# Reshaping a minibinder against a bacterial polyketide cyclase family protein

The binder covers a methionine-rich surface where strands, loops and a helix meet on its target, a bacterial protein of the polyketide cyclase / dehydrase and lipid transport family. The 71-residue minibinder lays the first two of its three helices against this patch. None of these binders has been made or assayed, so every structure and binding effect is a prediction.

Target sequence: MASVSVAASLPASPDKAWDALSNLSRWEEWLTIHQSWKSEIPAEVALGSKFTEVVSVMGMANKIEWTVTEVQVPEMVKISGTGMAGVTVEFTLKVEPDGAGSTAIIDASFTGTMIVGPIGKAVAKNAKADLEASLAGFADMVG

Starting binder: SPETNRELIRLGAEVADAVIEQGDLAVTEEVLKSFIAFYEARQRNGEGSGEAHRRLLRRLRRQLRETEAQQ

Predicted complex (target, then binder):
Amino acid sequence: MASVSVAASLPASPDKAWDALSNLSRWEEWLTIHQSWKSEIPAEVALGSKFTEVVSVMGMANKIEWTVTEVQVPEMVKISGTGMAGVTVEFTLKVEPDGAGSTAIIDASFTGTMIVGPIGKAVAKNAKADLEASLAGFADMVG
Amino acid sequence: SPETNRELIRLGAEVADAVIEQGDLAVTEEVLKSFIAFYEARQRNGEGSGEAHRRLLRRLRRQLRETEAQQ
């Protein structure tokens, strides 16, 4: 199992940050790993919602059917899916108040039979870099 | 399953290439050794066989030798 957590401070209010973060149609604007949507996407995320995304990780396209497994509007959503080789991917997207602004947080975990030891470390390092770049773009977008 | 095995072979090849491209020889050596151990264990357990699996092991072993030669 490999996991990573990234965060960014935003001048935007928590509600503005949440509205942007949970708007799947805007993920193409900031999420560096996003390639395309392969299903209709809901206007609002809800428990049990399903939507299919192609993401690029380490140069590999992965078609993932996401399921919303937890949601606490306007603070958190957790999605889970399976990528190539049976690797389970879980993202948790969070927004917290932070003074007059907010903090956006993305937690990611990758679980699979090969995701252990040095391989797990390499996956985590790559994910951290991609998600840090993504949150920097998110901060610019929300502005 | 046979689909899972094909995907594991593809994933191993692509991650190895990406790690090599990043250029950290010590990390590359660790990752390649871990992949070789993983795929050899699958072969011993009867979970990985066939020409594609053997080609991947040969490729990973060559990449490890090349990485060690650069250190």
């Amino acid at each position: 199992m490999a996991s990573v957590s990234v965060a960014a401070s935003l001048p935007a209010s928590p509600d503005k940050a949440w509205d942007a973060l949970s708007n799947l149609s805007r993920w193409e604007e900031w999420l560096t790993i996003h390639q395309s949507w392969k299903s209709e996407i809901p206007a609002e995320v809800a428990l049990g919602s399903k939507f299919t995304e192609v993401v690029s990780v380490m140069g590999m396209a992965n078609k993932i059917e996401w399921t919303v497994t937890e949601v606490q509007v306007p603070e958190m959503v957790k999605i889970s899916g399976t990528g190539m080789a049976g690797v389970t991917v879980e993202f948790t997207l969070k927004v917290e108040p932070d003074g007059a602004g907010s903090t956006a947080i993305i937690d990611a975990s990758f679980t699979g039979t090969m995701i252990v030891g040095p391989i797990g470390k390499a996956v985590a390092k790559n994910a951290k870099a991609d998600l840090e770049a993504s949150l920097a773009g998110f901060a610019d977008m929300v502005g | 399953s046979p689909e899972t095995n094909r995907e594991l072979i593809r994933l191993g090849a692509e991650v190895a290439d990406a790690v090599i491209e990043q250029g950290d020889l010590a990390v590359t050596e660790e990752v390649l050794k871990s992949f070789i151990a993983f795929y050899e264990a699958r072969q011993r357990n009867g979970e990985g066989s066939g020409e594609a699996h053997r080609r991947l092991l040969r490729r990973l072993r060559r990449q490890l030798r090349e990485t060690e030669a650069q250190q």

Each mutant is built from and compared with the current lead, initially the starting binder. All swaps are in the binder.

## 1. Ser34→Phe

Problem: Ser34, in helix 2, rests against target Pro118 and Ile119. What does Ser34→Phe do?

Solution: Predicted binding is weaker, and serine stays. The mutant cannot be placed reliably on the target, perhaps because a ring needs more room than this spot offers.

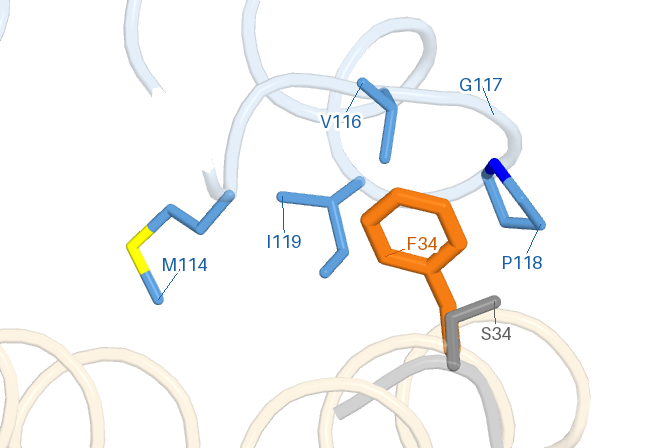
Ser34→Phe laid onto the earlier design's pose near target Pro118 and Ile119, with the old side chain gray, the new one orange and target residues blue. Throughout, dashed lines are the polar contacts of just the one model drawn; the text goes by what most predictions agree on, which may be fewer bonds.

## 2. Glu14→Ala

Problem: Glu14, in helix 1, lies against target Met60. How does Glu14→Ala fare?

Solution: The mutant is predicted to bind far more tightly and becomes the current lead. Alanine still touches Met60, so the gain probably comes from removing a charge that is costly to hold against a nonpolar side chain.

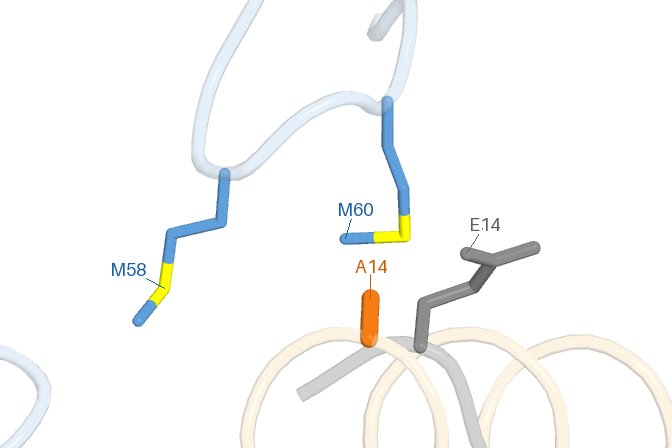
Glu14→Ala beside target Met58 and Met60.

## 3. Phe38→Leu

Problem: Phe38, in helix 2, covers Thr113 and Met114 in a target loop. What follows from Phe38→Leu?

Solution: Computed binding goes down, and the swap is dropped. Leucine reaches Met114 but not Thr113, while binder Ser34 loses target Pro118 and binder Tyr39 loses Met114. In this setting, the ring may help seat helix 2.

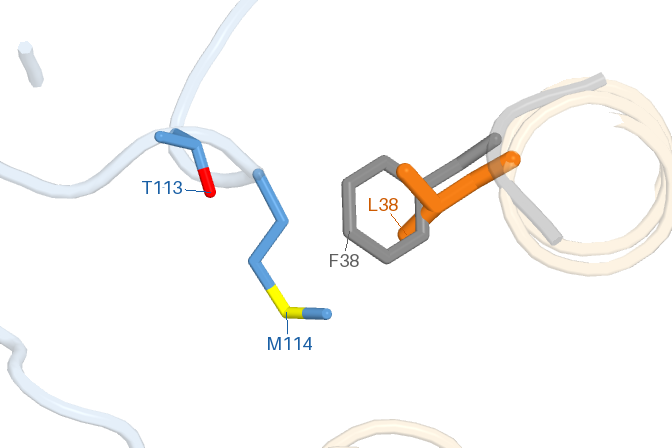
Phe38→Leu beside target Thr113 and Met114.

## 4. Tyr39→Phe

Problem: Tyr39, in helix 2, touches target Met114. Does removing its hydroxyl with Tyr39→Phe matter?

Solution: Predicted binding is about the same, so the current lead stands. Phenylalanine also meets Met114, suggesting that the ring supplies the contact.

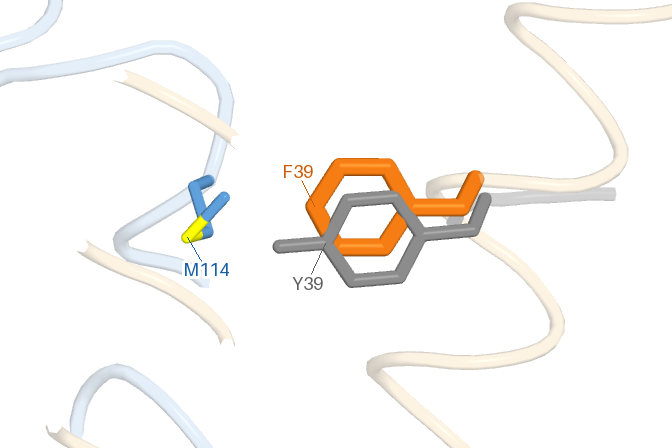
Tyr39→Phe beside target Met114.

## 5. Glu7→Phe/Glu30→Ser/Phe35→Tyr/Phe38→Tyr

Problem: Glu7, in helix 1, touches target Met84 and Ala85 and hydrogen-bonds to the Ala85 backbone. In helix 2, Glu30 meets target Pro118, Phe35 meets Met114 and Ile119, and Phe38 meets Thr113 and Met114. What does Glu7→Phe/Glu30→Ser/Phe35→Tyr/Phe38→Tyr do?

Solution: This is a far poorer predicted binder and is discarded. Its placement is uncertain. Phenylalanine cannot make the glutamate's hydrogen bond, and the tyrosines could bury hydroxyls, but no single swap can be blamed.

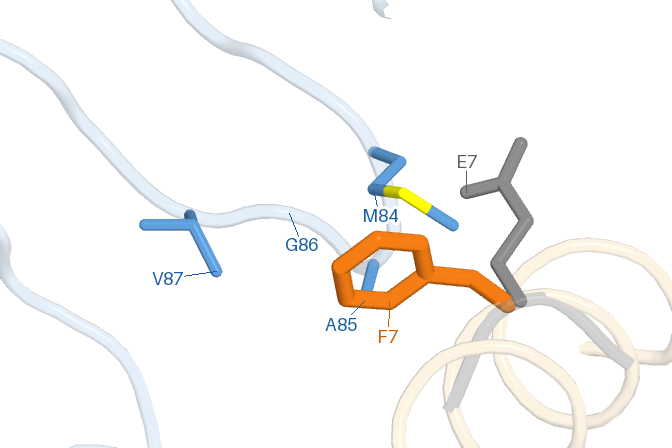
Glu7→Phe laid onto the earlier design's pose near target Met84 and Ala85.

## 6. Val15→Glu/Phe38→Leu

Problem: Val15, in helix 1, contacts target Met58, and Phe38 covers target Thr113 and Met114. How does Val15→Glu/Phe38→Leu compare?

Solution: Predicted binding is much weaker, and neither swap is kept. No dependable bound arrangement emerges. Leu38 is already unfavorable alone, and a charge beside Met58 probably adds to the cost.

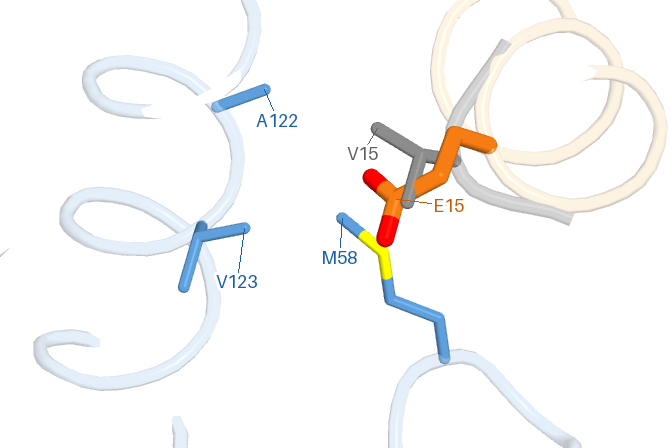
Val15→Glu with target Met58, Ala122 and Val123.

## 7. Leu8→Phe

Problem: Leu8, in helix 1, sits against target Ala85 and Met114. What is the effect of Leu8→Phe?

Solution: Computed binding hardly moves, and leucine stays. The ring touches the same residues, so its extra bulk seems to fit without adding anything.

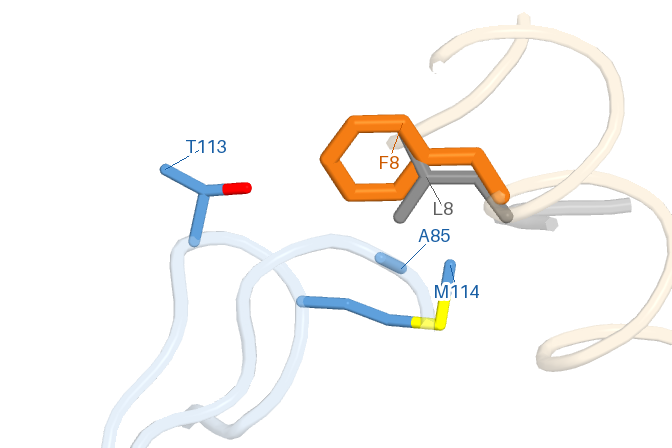
Leu8→Phe with target Ala85, Thr113 and Met114.

## 8. Thr4→Met/Val27→Phe

Problem: Neither Thr4, in helix 1, nor Val27, in helix 2, has a lasting contact with the target. What comes of Thr4→Met/Val27→Phe?

Solution: Predicted binding is stronger, making this the current lead. Met4 reaches target Ala85, Phe27 lies on target Lys121 and Ala122, and binder Gln22 gains a hydrogen bond to target Lys125. The larger side chains probably extend the buried surface, though their separate shares are unknown.

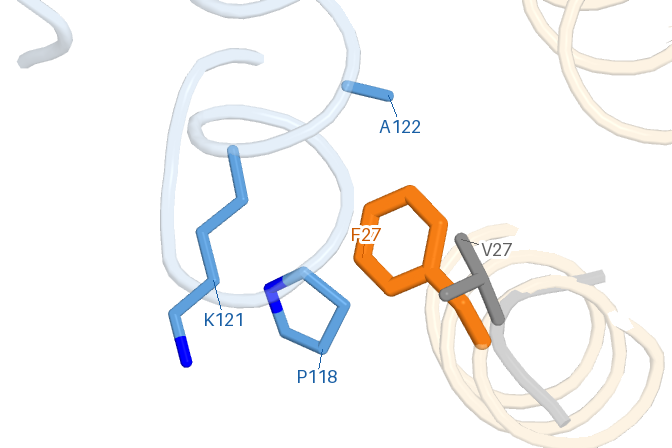
Val27→Phe with target Pro118, Lys121 and Ala122.

## 9. Leu11→Asn/Val15→Ile/Glu30→Asp/Phe38→Ile

Problem: Leu11, in helix 1, contacts target Ala85 and Met114. Val15 meets target Met58, Glu30 meets Pro118, and Phe38 meets Thr113 and Met114. How does Leu11→Asn/Val15→Ile/Glu30→Asp/Phe38→Ile fare?

Solution: The mutant is predicted to bind far more weakly and is set aside. Its position on the target is unresolved. A polar asparagine in the nonpolar center is a plausible cause, but the other swaps may contribute.

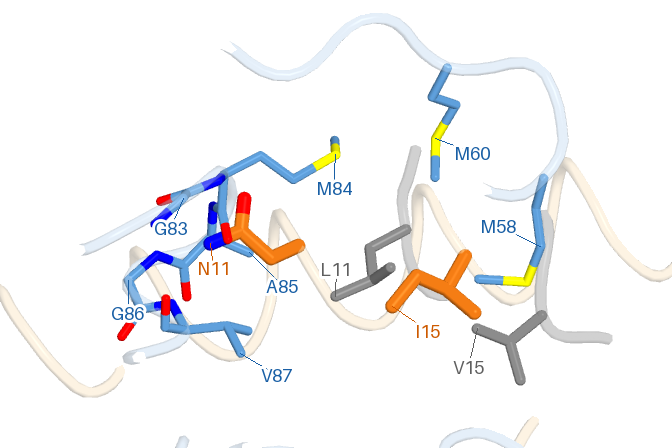
Leu11→Asn/Val15→Ile laid onto the earlier design's pose near target Met58, Met60, Met84 and Ala85.

## 10. Glu7→Ala/Phe38→Leu

Problem: Glu7 lies along target Met84 and Ala85, hydrogen-bonding to the latter's backbone, while Phe38 covers target Thr113 and Met114. What does Glu7→Ala/Phe38→Leu do?

Solution: The pair is expected to hurt and is not kept. Ala7 touches only Ala85, without the hydrogen bond, Leu38 touches only Met114, and binder Leu11 loses Ala85. Since Leu38 is unfavorable alone, the cost of Ala7 is unclear.

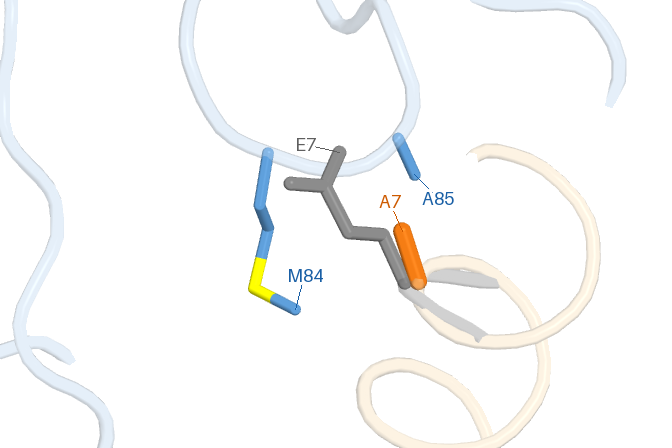
Glu7→Ala beside target Met84 and Ala85.

## 11. Ala18→Val/Glu30→Gln

Problem: Ala18, in helix 1, touches target Met58, and Glu30 touches target Pro118. How does Ala18→Val/Glu30→Gln compare?

Solution: Predicted binding is essentially unchanged, and the current lead remains. Each new side chain keeps its predecessor's partner, while binder Gln22 loses its hydrogen bond to target Lys125. The effects may be small or may cancel.

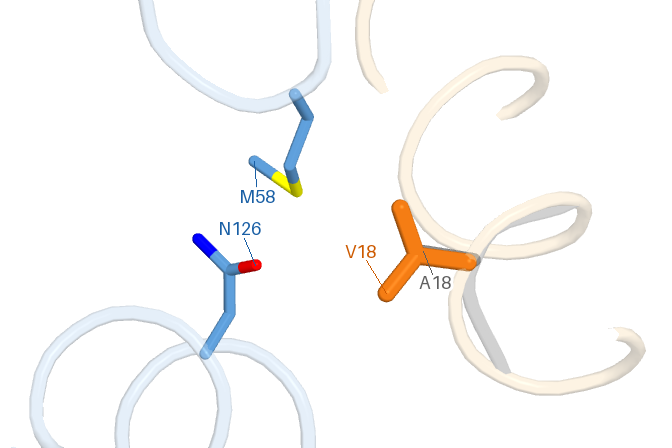
Ala18→Val with target Met58 and Asn126.

## 12. Gly12→Tyr

Problem: Gly12, in helix 1, just grazes target Met114. What happens with Gly12→Tyr?

Solution: Computed binding falls sharply, so glycine stays. Tyrosine finds no consistent partner on the target. The contacts do not explain so large a loss, though the ring might disturb how the binder's helices fit together.

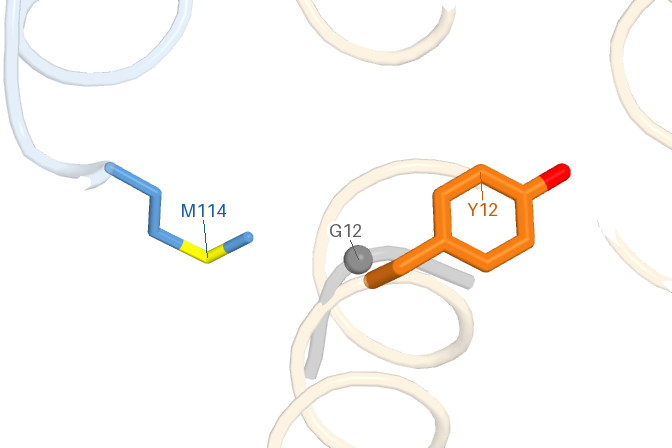
Gly12→Tyr near target Met114.

## 13. Gln70→Ala

Problem: Gln70, in helix 3, has no regular contact with the target. What does Gln70→Ala do?

Solution: Predicted binding stays level, and the swap is not adopted. Alanine is also away from the interface, which likely explains the result.

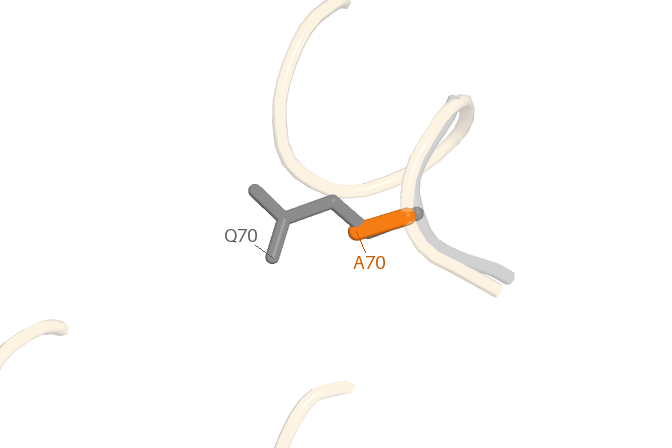
Gln70→Ala, with no target residue near enough to draw.

## 14. Val19→Ala/Glu29→Asp/Phe35→Leu/Gln70→Ala

Problem: Val19, in helix 1, brushes target Ala122, and Phe35 contacts target Met114 and Ile119. Glu29, in helix 2, and Gln70 have no persistent target partners. What follows from Val19→Ala/Glu29→Asp/Phe35→Leu/Gln70→Ala?

Solution: Computed binding is much as before, so the current lead holds. Leu35 keeps Ile119 but loses Met114, and the other new residues do not engage the target. A ring at position 35 appears dispensable here.

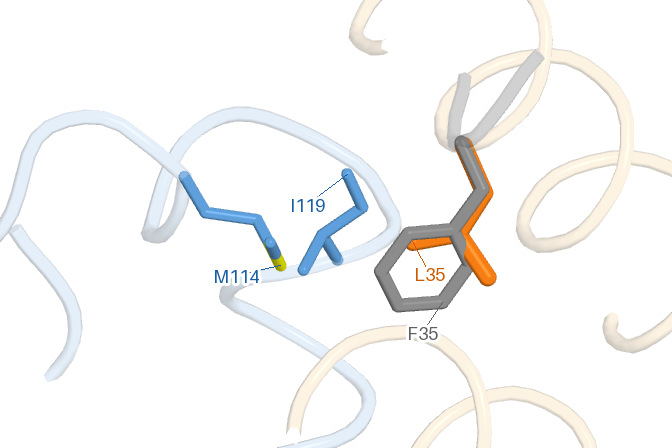
Phe35→Leu with target Met114 and Ile119.

## 15. Phe35→Leu/Phe38→Gly

Problem: Phe35 rests on target Met114 and Ile119, and Phe38 on target Thr113 and Met114. How does Phe35→Leu/Phe38→Gly fare?

Solution: The mutant is predicted to bind about equally well and is not carried forward. Leu35 retains Ile119 and Gly38 loses touch with the target, while binder Val19 and Val31 gain contact with target Ala122. This is surprising given the cost of Leu38; settling toward the target's helix may compensate for the missing rings.

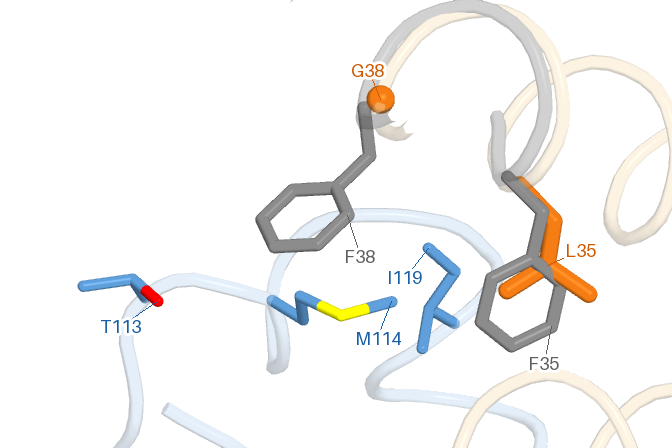
Phe35→Leu/Phe38→Gly with target Thr113, Met114 and Ile119.

## 16. Ala18→Val/Phe35→Leu/Tyr39→Phe/Gln70→Ala

Problem: Ala18 touches target Met58, Phe35 touches target Met114 and Ile119, Tyr39 touches Met114, and Gln70 is remote. What does Ala18→Val/Phe35→Leu/Tyr39→Phe/Gln70→Ala do?

Solution: This is a better predicted binder and becomes the current lead. Val18 spans target Met58 and Asn126, Leu35 holds Ile119, and Phe39 holds Met114. Binder Val31 gains target Ala122, while binder Gln22 loses its hydrogen bond to target Lys125. Each swap also appears in a neutral mutant, so small packing adjustments may be acting together.

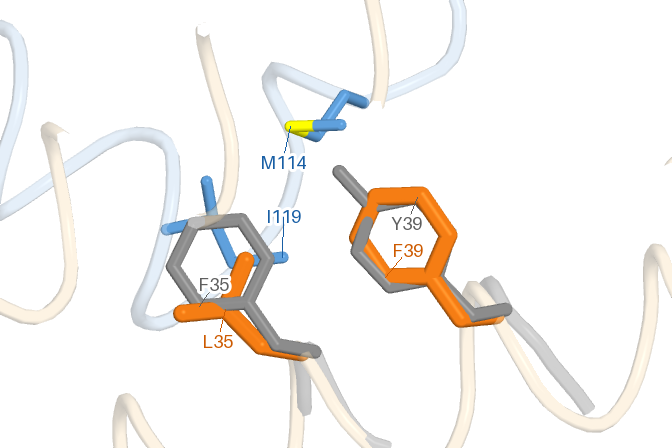
Phe35→Leu/Tyr39→Phe with target Met114 and Ile119.

## 17. Glu7→Lys/Gly12→Ile/Val15→Leu/Gln22→Asn

Problem: Along helix 1, Glu7 touches target Met84 and Ala85 and hydrogen-bonds to the Ala85 backbone. Gly12 skims target Met114, Val15 meets Met58, and Gln22 leans on Lys125. What comes of Glu7→Lys/Gly12→Ile/Val15→Leu/Gln22→Asn?

Solution: Predicted binding is far weaker, and the current lead stands. Lys7 keeps only Ala85, without the hydrogen bond, and Ile12 and Asn22 lack stable target contacts, although Leu15 adds target Ala122. Binder Leu11, Phe38 and Phe39 lose target Ala85, Thr113 and Met114, respectively. Bulk at position 12 and the missing bond are plausible causes, but neither is isolated here.

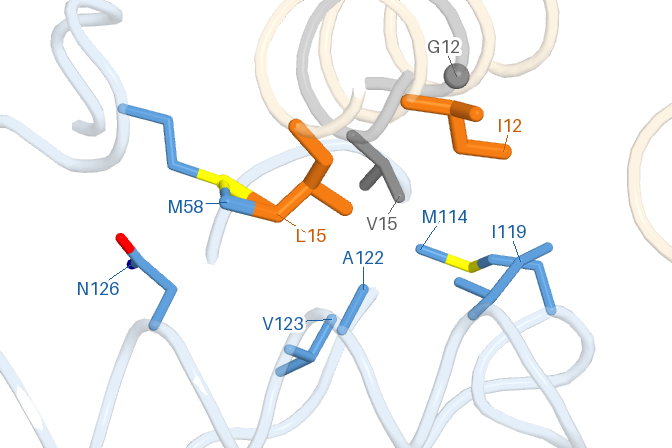
Gly12→Ile/Val15→Leu with target Met58, Met114, Ile119 and Ala122.

## What this target wants from a binder

The best design is mutant 16, predicted to bind far more tightly than the start. It carries Thr4→Met/Glu14→Ala/Ala18→Val/Val27→Phe/Phe35→Leu/Tyr39→Phe/Gln70→Ala, and its interface is modelled with confidence.

Final binder: SPEMNRELIRLGAAVADVVIEQGDLAFTEEVLKSLIAFFEARQRNGEGSGEAHRRLLRRLRRQLRETEAAQ

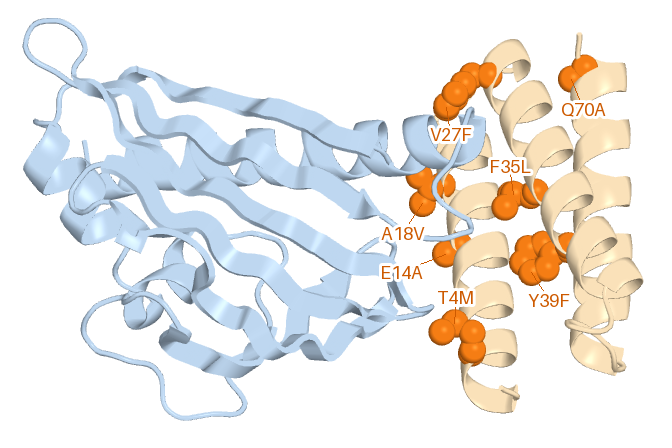
The whole final complex, with the target pale blue, the binder pale orange and side chains that differ from the start as orange spheres.

The predictions favor a largely nonpolar face. On helix 1, Leu8 and Leu11 cover target Ala85 and Met114, a small, uncharged Ala14 meets target Met60, and Val15 and Val18 meet target Met58. Glu7 adds a hydrogen bond to the target's backbone. On helix 2, Val31, a small Ser34 and Leu35 fit against the target's helix, while the rings of Phe38 and Phe39 cover Met114. Larger hydrophobic residues at the edges, Met4 and Phe27, are favored as a pair.

The predictions disfavor glutamate at binder position 14, bulk at 12 or 34, and leucine at 38, although glycine there is tolerated alongside Leu35. Less certainly, since the evidence comes from combined swaps, they also favor keeping polar or charged side chains out of positions 11 and 15.